Interviewer: The target is the phycobilisome degradation protein NblA from Cyanophyceae.

Target sequence: MMTPQVSAPQLSIEQIVLEIFSTRRITRTDRRRLMSMLLAKDFLSSEEQNSINRMFESLRQGAIRVVD

Starting nanobody, numbered sequentially along the chain: QVQLQESGGGTVQPGGSLKLSCSAAPEYAFKDYLWGWFRQAPGQEREFVAGILLPLDSTYYADSVKGRFTISRDNAMNAVYLQMNSVKAEDTAVYYCAARRLIVSPSDPNLGFYWGQGTQVTVSS

Predicted complex (target, then binder):
């Protein structure tokens, strides 16, 4: 198996969520990153879970929105 | 506890089509879940096939199935589907539906996937 050498910064779930709260927008790139991480992890830490919960509650309340 | 039920598996010829279904008990809120299809061939590790993140209505596919398989949902039926088109011999596997809760209460600490029992898909000449 060959591992690609990608120069993009590595982000945690918490960092992605912080950026989403900062911009009040969930971009296509954010969605791909979150999906990839959520599919790869067997378990979420309590901190990761709390970040995801806050994000989805804010989305449900209309405080952040999905964009392209 | 989430209980997932797959259906629709079977034998299909190369180039053919098959549609898999996965449902959960009605008391679960589908809109708060990441749903996925995974597959496992004998002697191999389980691999991701397709996923849908229902709160964001976002889909994601493994490169090996992109353009051939489509994941979709039916919120009224509490169901997620995998439409498999242009199937190949390498698609032969047990297909598992999986779901991960995205909004959890403190009384339910499960942070992993819930798994179905699996449905066999066999692609044969």
């Amino acid at each position: 198996m060959m591992t690609p050498q990608v120069s993009a910064p590595q982000l945690s779930i918490e960092q992605i969520v912080l950026e989403i709260f900062s911009t009040r927008r969930i971009t296509r790139t954010d969605r791909r990153r979150l999906m990839s991480m959520l599919l790869a992890k067997d378990f979420l830490s309590s901190e990761e879970q709390n970040s995801i919960n806050r994000m989805f509650e804010s989305l449900r309340q209309g405080a952040i929105r999905v964009v392209d | 506890q989430v209980q997932l039920q797959e259906s629709g598996g079977g034998t299909v010829q190369p180039g053919g089509s098959l549609k898999l279904s996965c449902s959960a008990a009605p008391e679960y809120a589908f809109k708060d879940y990441l749903w996925g299809w995974f597959r496992q061939a004998p002697g191999q590790e389980r691999e991701f096939v397709a996923g849908i993140l229902l709160p964001l209505d976002s889909t994601y596919y493994a490169d090996s199935v992109k353009g051939r398989f489509t994941i979709s949902r039916d919120n009224a039926m509490n169901a997620v589907y995998l439409q498999m088109n242009s199937v190949k011999a390498e698609d032969t596997a047990v297909y598992y539906c999986a779901a991960r809760r995205l909004i959890v209460s403190p009384s339910d600490p499960n942070l992993g996937f819930y798994w179905g029992q699996g449905t066999q898909v066999t692609v044969s000449s």

Designer: All structures and effects on binding here are computational predictions rather than measurements.

Interviewer: What does G51R do in the binder's CDR2?

Designer: Predicted binding is essentially unchanged. Gly51 only grazes target Met35, whereas arginine rests against target Leu39. Meanwhile, binder Phe48 leaves Leu39 and binder Ser58 loses its hydrogen bond to target Arg31, so gains and losses may cancel. The starting design remains our reference.

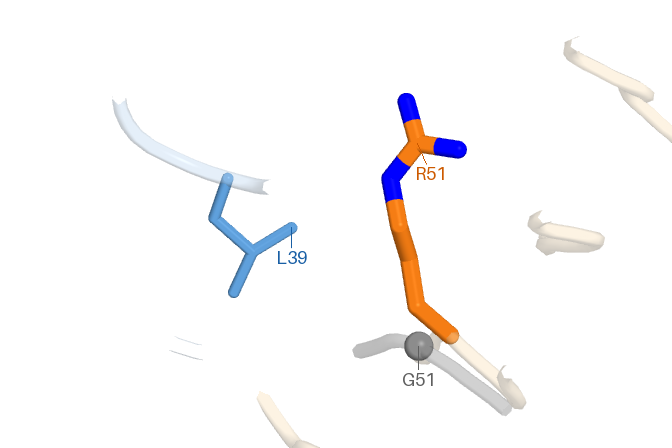
G51R beside target Leu39, with the old side chain gray, the new one orange and the target blue. Only one of the repeated predictions is pictured each time, with dashes for its possible hydrogen bonds; the text counts only contacts that most of the models share.

Interviewer: And S58E, in the same loop?

Designer: It is predicted to improve binding greatly. Serine hydrogen-bonds to target Arg31; glutamate still lies against that arginine but forms a salt bridge, and the charge pairing probably explains the gain. Binder Val104 also acquires a backbone hydrogen bond to target Asn53. This variant becomes the reference.

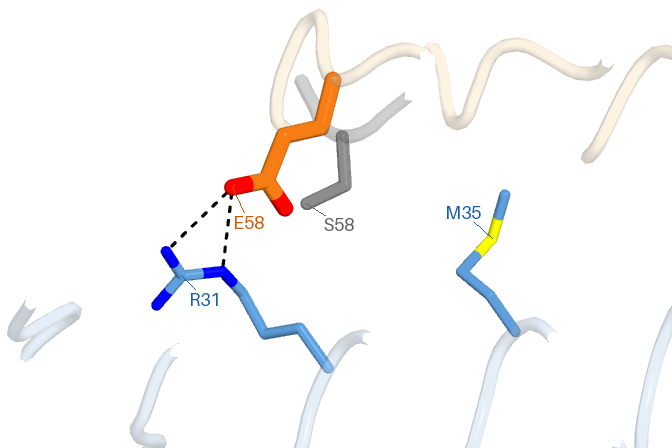
S58E with target Arg31 and Met35.

Interviewer: What about G51R with Glu58 present?

Designer: Now the predicted effect is strongly negative. The binder cannot be placed reliably, so contacts offer no explanation. A substitution tolerated beside Ser58 is costly beside Glu58, showing how much the surrounding sequence can matter. Gly51 stays.

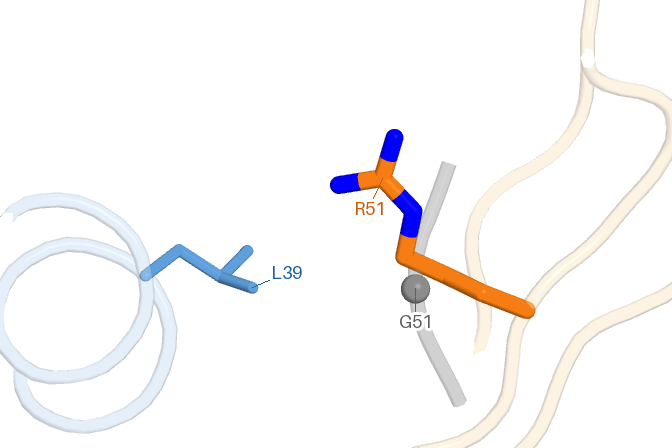
G51R with target Leu39.

Interviewer: How does R100G fare in CDR3?

Designer: It is predicted to impair binding severely. Arg100 hydrogen-bonds to the backbone of target Leu38, Lys41 and Asp42 and leans on target Leu44, where a helix gives way to a loop. Glycine has no side chain to donate those bonds, and no dependable pose emerges. Arg100 looks like an anchor and is retained.

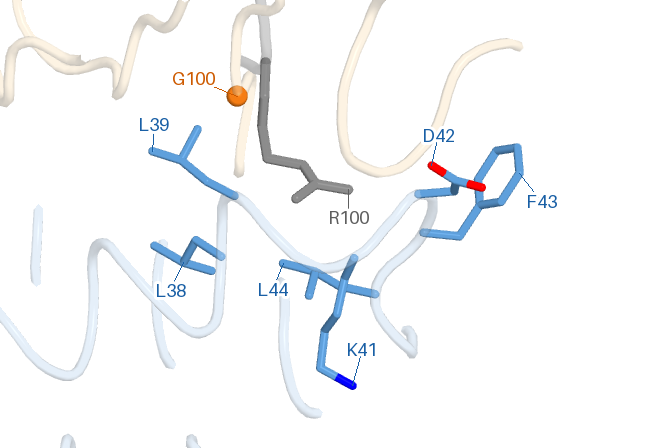
R100G with target Leu38, Lys41, Asp42, Leu44 and their neighbours.

Interviewer: What happens with L56I/L111I?

Designer: The predicted effect is negative, so both leucines stay. Binder position 56 touches target Arg31 and Leu59 either way. Ile111 keeps target Gln49 but loses the packing and backbone hydrogen bond with target Leu44. Branching nearer the backbone may fit poorly there, though neither substitution is tested alone.

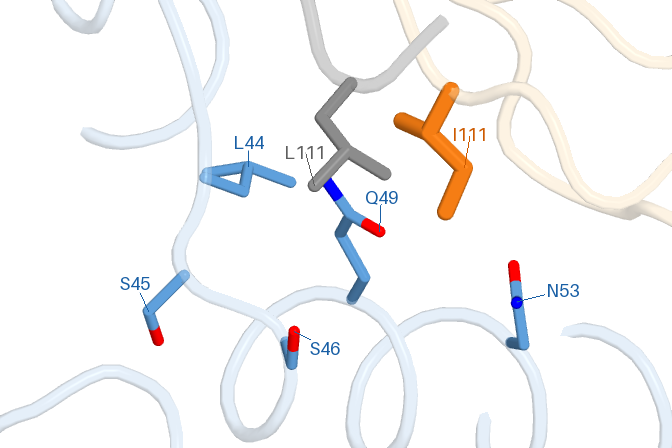
L111I with target residues including Leu44 and Gln49.

Interviewer: And G51E/Y60R?

Designer: The pair is predicted to impair binding greatly and is dropped. Tyr60 normally lies against target Arg32 and Met35, but this variant's placement is uncertain. Arginine might be repelled by Arg32, or glutamate might be poorly accommodated near the nonpolar Met35.

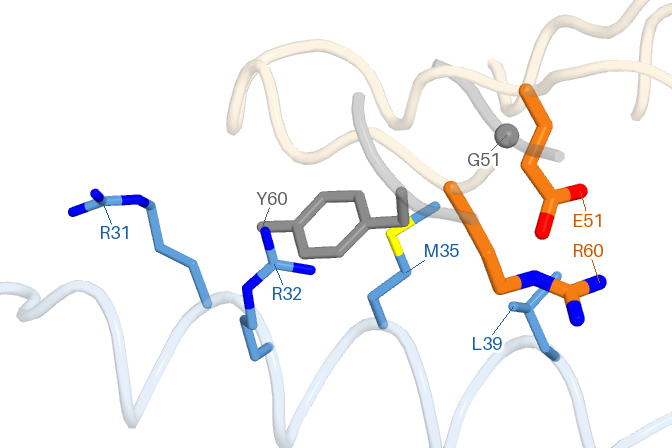
G51E/Y60R with target Arg31, Arg32, Met35 and Leu39.

Interviewer: What about L34M/L102F, in CDR1 and CDR3?

Designer: The predicted effect is strongly negative. Met34 keeps leucine's contacts with target Met35, Leu38 and Leu39 and adds target Phe56, which position 102 touches before and after. However, the binder shifts, losing its Asp32 salt bridge to target Arg60, its Phe48 contact with Leu39 and its Leu53 contact with Phe56. The new shapes may disturb the wider fit despite being hydrophobic. The reference stands.

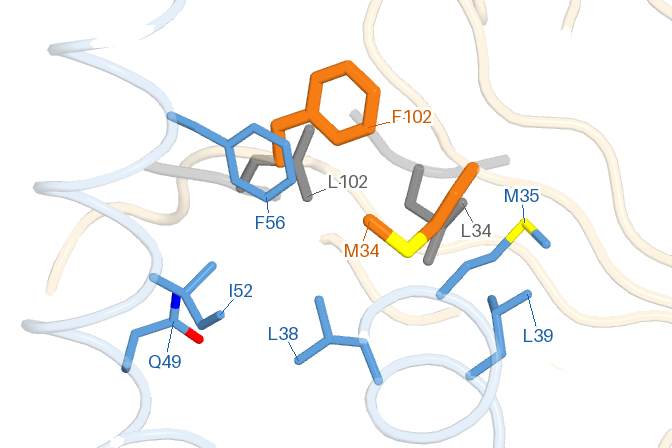
L34M/L102F with target residues including Met35, Leu38, Leu39 and Phe56.

Interviewer: How does P55L/V104I fare?

Designer: It is predicted to improve binding, and both substitutions are carried forward. Pro55 sits against target Phe56, while the longer leucine reaches target Leu59 and Arg60. Ile104 keeps the backbone hydrogen bond to target Asn53 and moves its packing there from target Gln49. Broader coverage of this helix may help, but the credit cannot be divided.

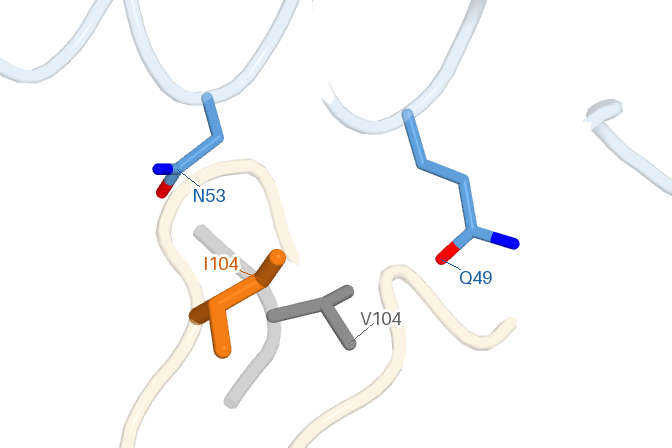
V104I with target Gln49 and Asn53.

Interviewer: What does L111V/F113Y do?

Designer: It is predicted to impair binding severely and is discarded. Leu111 nestles against target Leu44, Gln49 and Ile52, whereas valine makes no lasting contact. Tyr113 trades phenylalanine's packing on target Leu39 for hydrogen bonds to the backbone of target Leu39 and Lys41, plus contact with Asp42. Those polar gains apparently cannot replace the lost hydrophobic fit.

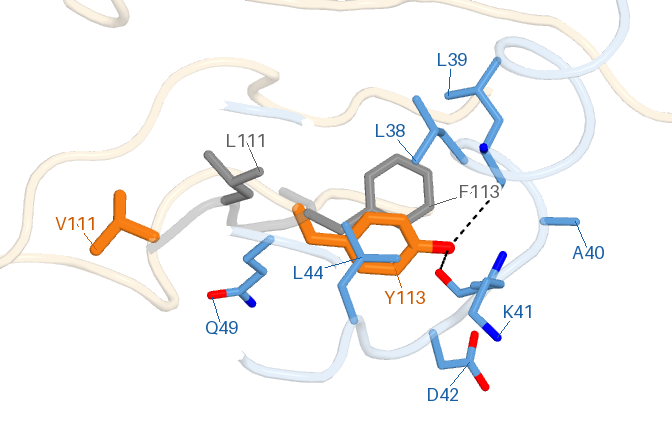
L111V/F113Y with target residues including Leu39, Lys41, Asp42, Leu44 and Gln49.

Interviewer: And D32L/I104V?

Designer: The predicted effect is positive, making this the reference. Binder Asp32 gives up its salt bridge with target Arg60, which leucine merely brushes. The restored Val104 returns to target Gln49 and keeps its bond to Asn53. Binder Leu55 moves from target Leu59 to Phe56, and binder Leu111 regains its backbone bond with target Leu44. These adjustments may outweigh the salt bridge, though neither substitution is isolated.

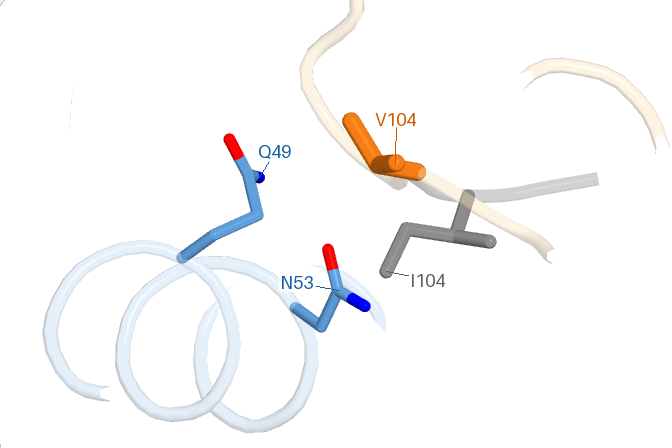
I104V with target Gln49 and Asn53.

Interviewer: What comes of L56P/Y60E?

Designer: Predicted binding stays about level, so the reference holds. Pro56 keeps target Val66 and exchanges Leu59 for Arg31. Glu60 still touches target Met35 and replaces tyrosine's packing on target Arg32 with a salt bridge. Losses elsewhere, including binder Leu34's contact with Met35, may offset that pairing.

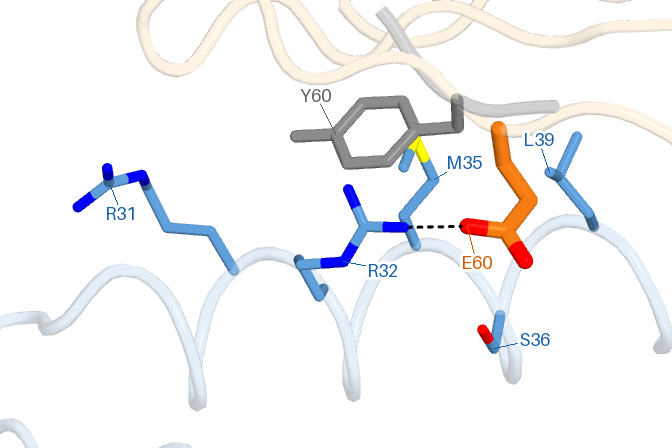
Y60E with target residues including Arg32 and Met35.

Interviewer: What about G51R/V104I?

Designer: The predicted effect is strongly negative, and neither is kept. Ile104 has the same partners as valine. Unlike glycine, Arg51 presses against target Met35 and Leu39, but binder Leu34, Leu55 and Leu111 lose interactions with target Leu38, Arg60 and Leu44, respectively. Accommodating the arginine may unsettle the surrounding interface.

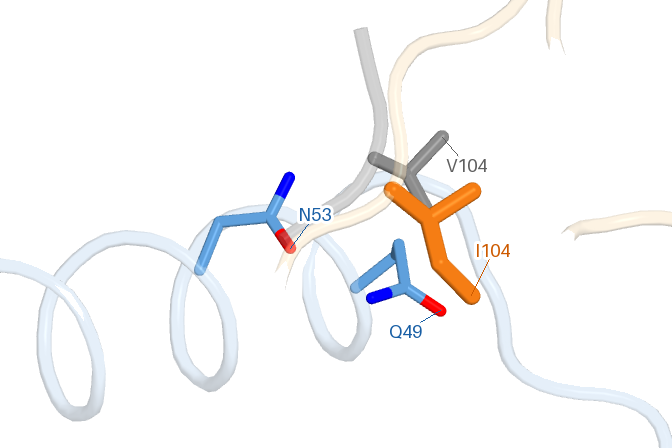
V104I beside target Gln49 and Asn53.

Interviewer: How does L55V/E58R fare?

Designer: It is predicted to impair binding greatly, with no trustworthy pose, and is set aside. Arg58 puts a positive charge where glutamate pairs with target Arg31, so repulsion is plausible. The shorter valine might also fall short of Leu55's partners, target Phe56 and Arg60.

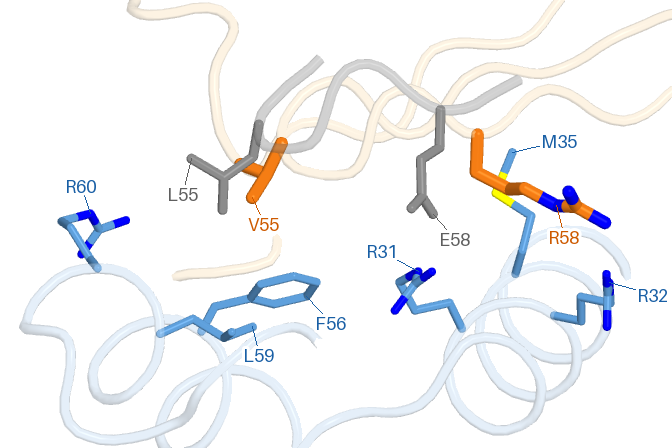
L55V/E58R with target residues including Arg31, Phe56 and Arg60.

Interviewer: And L32D/S107E?

Designer: The predicted effect is negative, leaving the reference as it is. Asp32 restores the salt bridge to target Arg60, while position 107 has no persistent target contact either way. Binder Leu55 leaves target Phe56, and binder Leu111 loses its backbone bond with target Leu44. This suggests the salt bridge comes at a price, though Glu107 could also contribute.

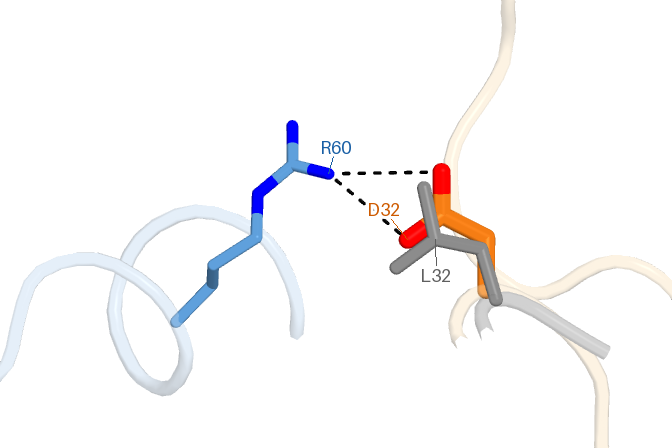
L32D with target Arg60.

Interviewer: What happens with R100E/L111K?

Designer: It is predicted to impair binding severely and is rejected. No reliable placement emerges, but glutamate cannot donate arginine's hydrogen bonds to the target backbone, and lysine brings charge where Leu111 meets target Leu44. Either could be damaging.

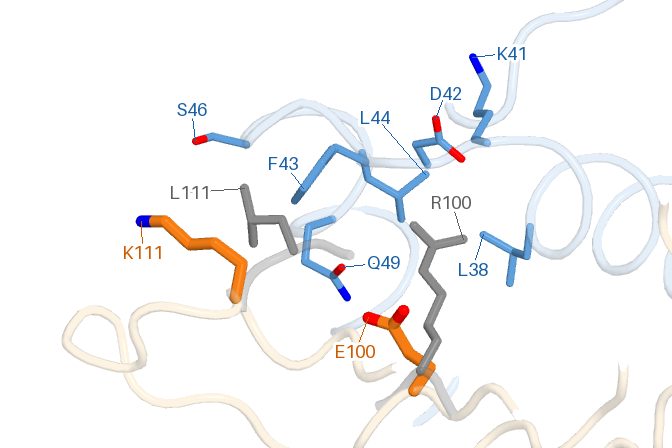
R100E/L111K laid onto the earlier design's pose, with target residues including Leu38, Lys41, Asp42 and Leu44.

Interviewer: What does G51R alone do to the current reference?

Designer: The predicted effect is strongly negative, so glycine stays. Neither residue holds a stable target contact, yet the binder moves: its Phe48, Leu53 and Leu55 lose target Leu39, Phe56 and Arg60, respectively. The harm seems indirect, and it appears without V104I.

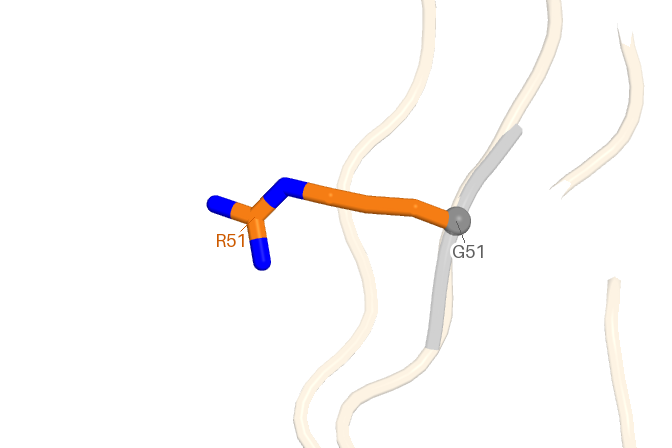
G51R with the old binder laid onto the new pose and no target residue near enough to draw.

Interviewer: And Y60W/L102I?

Designer: The pair is predicted to impair binding and is not adopted. Trp60 retains target Met35 but loses tyrosine's contact with Arg32, while position 102 still meets target Phe56. Binder Leu56 also parts from target Val66. The larger ring may fit less well, though the isoleucine cannot be excluded.

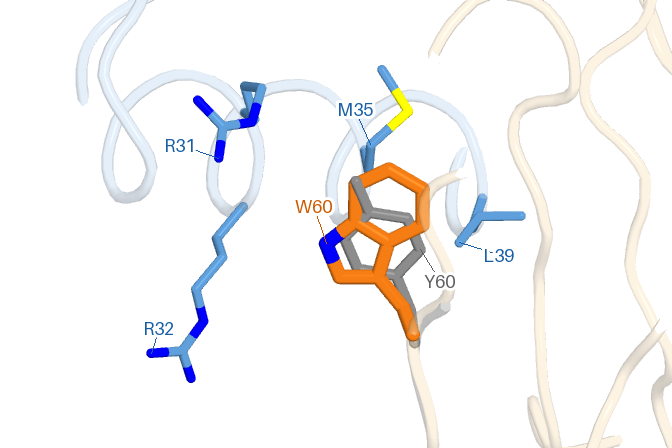
Y60W with target Arg31, Arg32, Met35 and Leu39.

Interviewer: Which design comes out best overall?

Designer: The one carrying D32L/P55L/S58E, with position 104 back at valine. It is predicted to bind far better than the start, and its interface is modelled with confidence.

Final sequence: QVQLQESGGGTVQPGGSLKLSCSAAPEYAFKLYLWGWFRQAPGQEREFVAGILLLLDETYYADSVKGRFTISRDNAMNAVYLQMNSVKAEDTAVYYCAARRLIVSPSDPNLGFYWGQGTQVTVSS

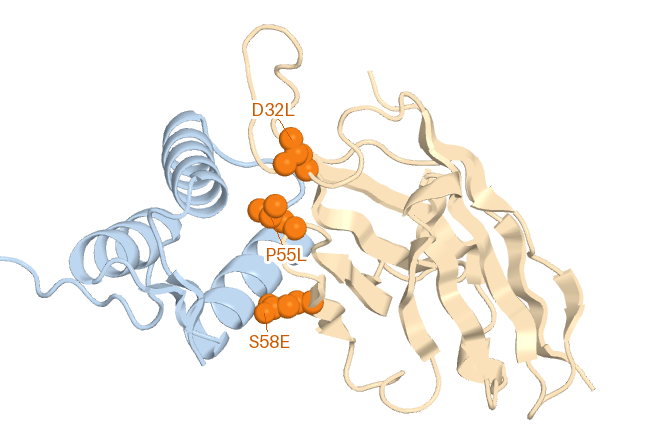
The whole final complex, with the target pale blue, the binder pale orange and side chains differing from the start as orange spheres.

Interviewer: So what does this target want from a binder?

Designer: The predictions favor hydrophobic coverage held by polar anchors. Binder Glu58 supplies a negative charge for target Arg31, and binder Arg100 donates hydrogen bonds to the backbone of target Leu38, Lys41 and Asp42.

Binder Leu34, Phe48, Leu53, Tyr60 and Phe113 provide nonpolar surfaces for the patch around target Met35 and Leu39. Binder Leu53, Leu55, Leu102 and Ile103 surround target Phe56 with aliphatic side chains. Binder Val104 and Leu111 combine packing with backbone hydrogen bonds, to target Asn53 and Leu44 respectively.

The predictions argue against replacing Arg100 or, once Glu58 is present, putting arginine at 51. Paired substitutions also caution against positive charge at 58 or 60 and against isoleucine, valine or lysine at 111. Extra salt bridges are no guarantee: variants adding them at 32 or 60 show no predicted gain, so a new charge pair is best judged by what happens to the packing around it.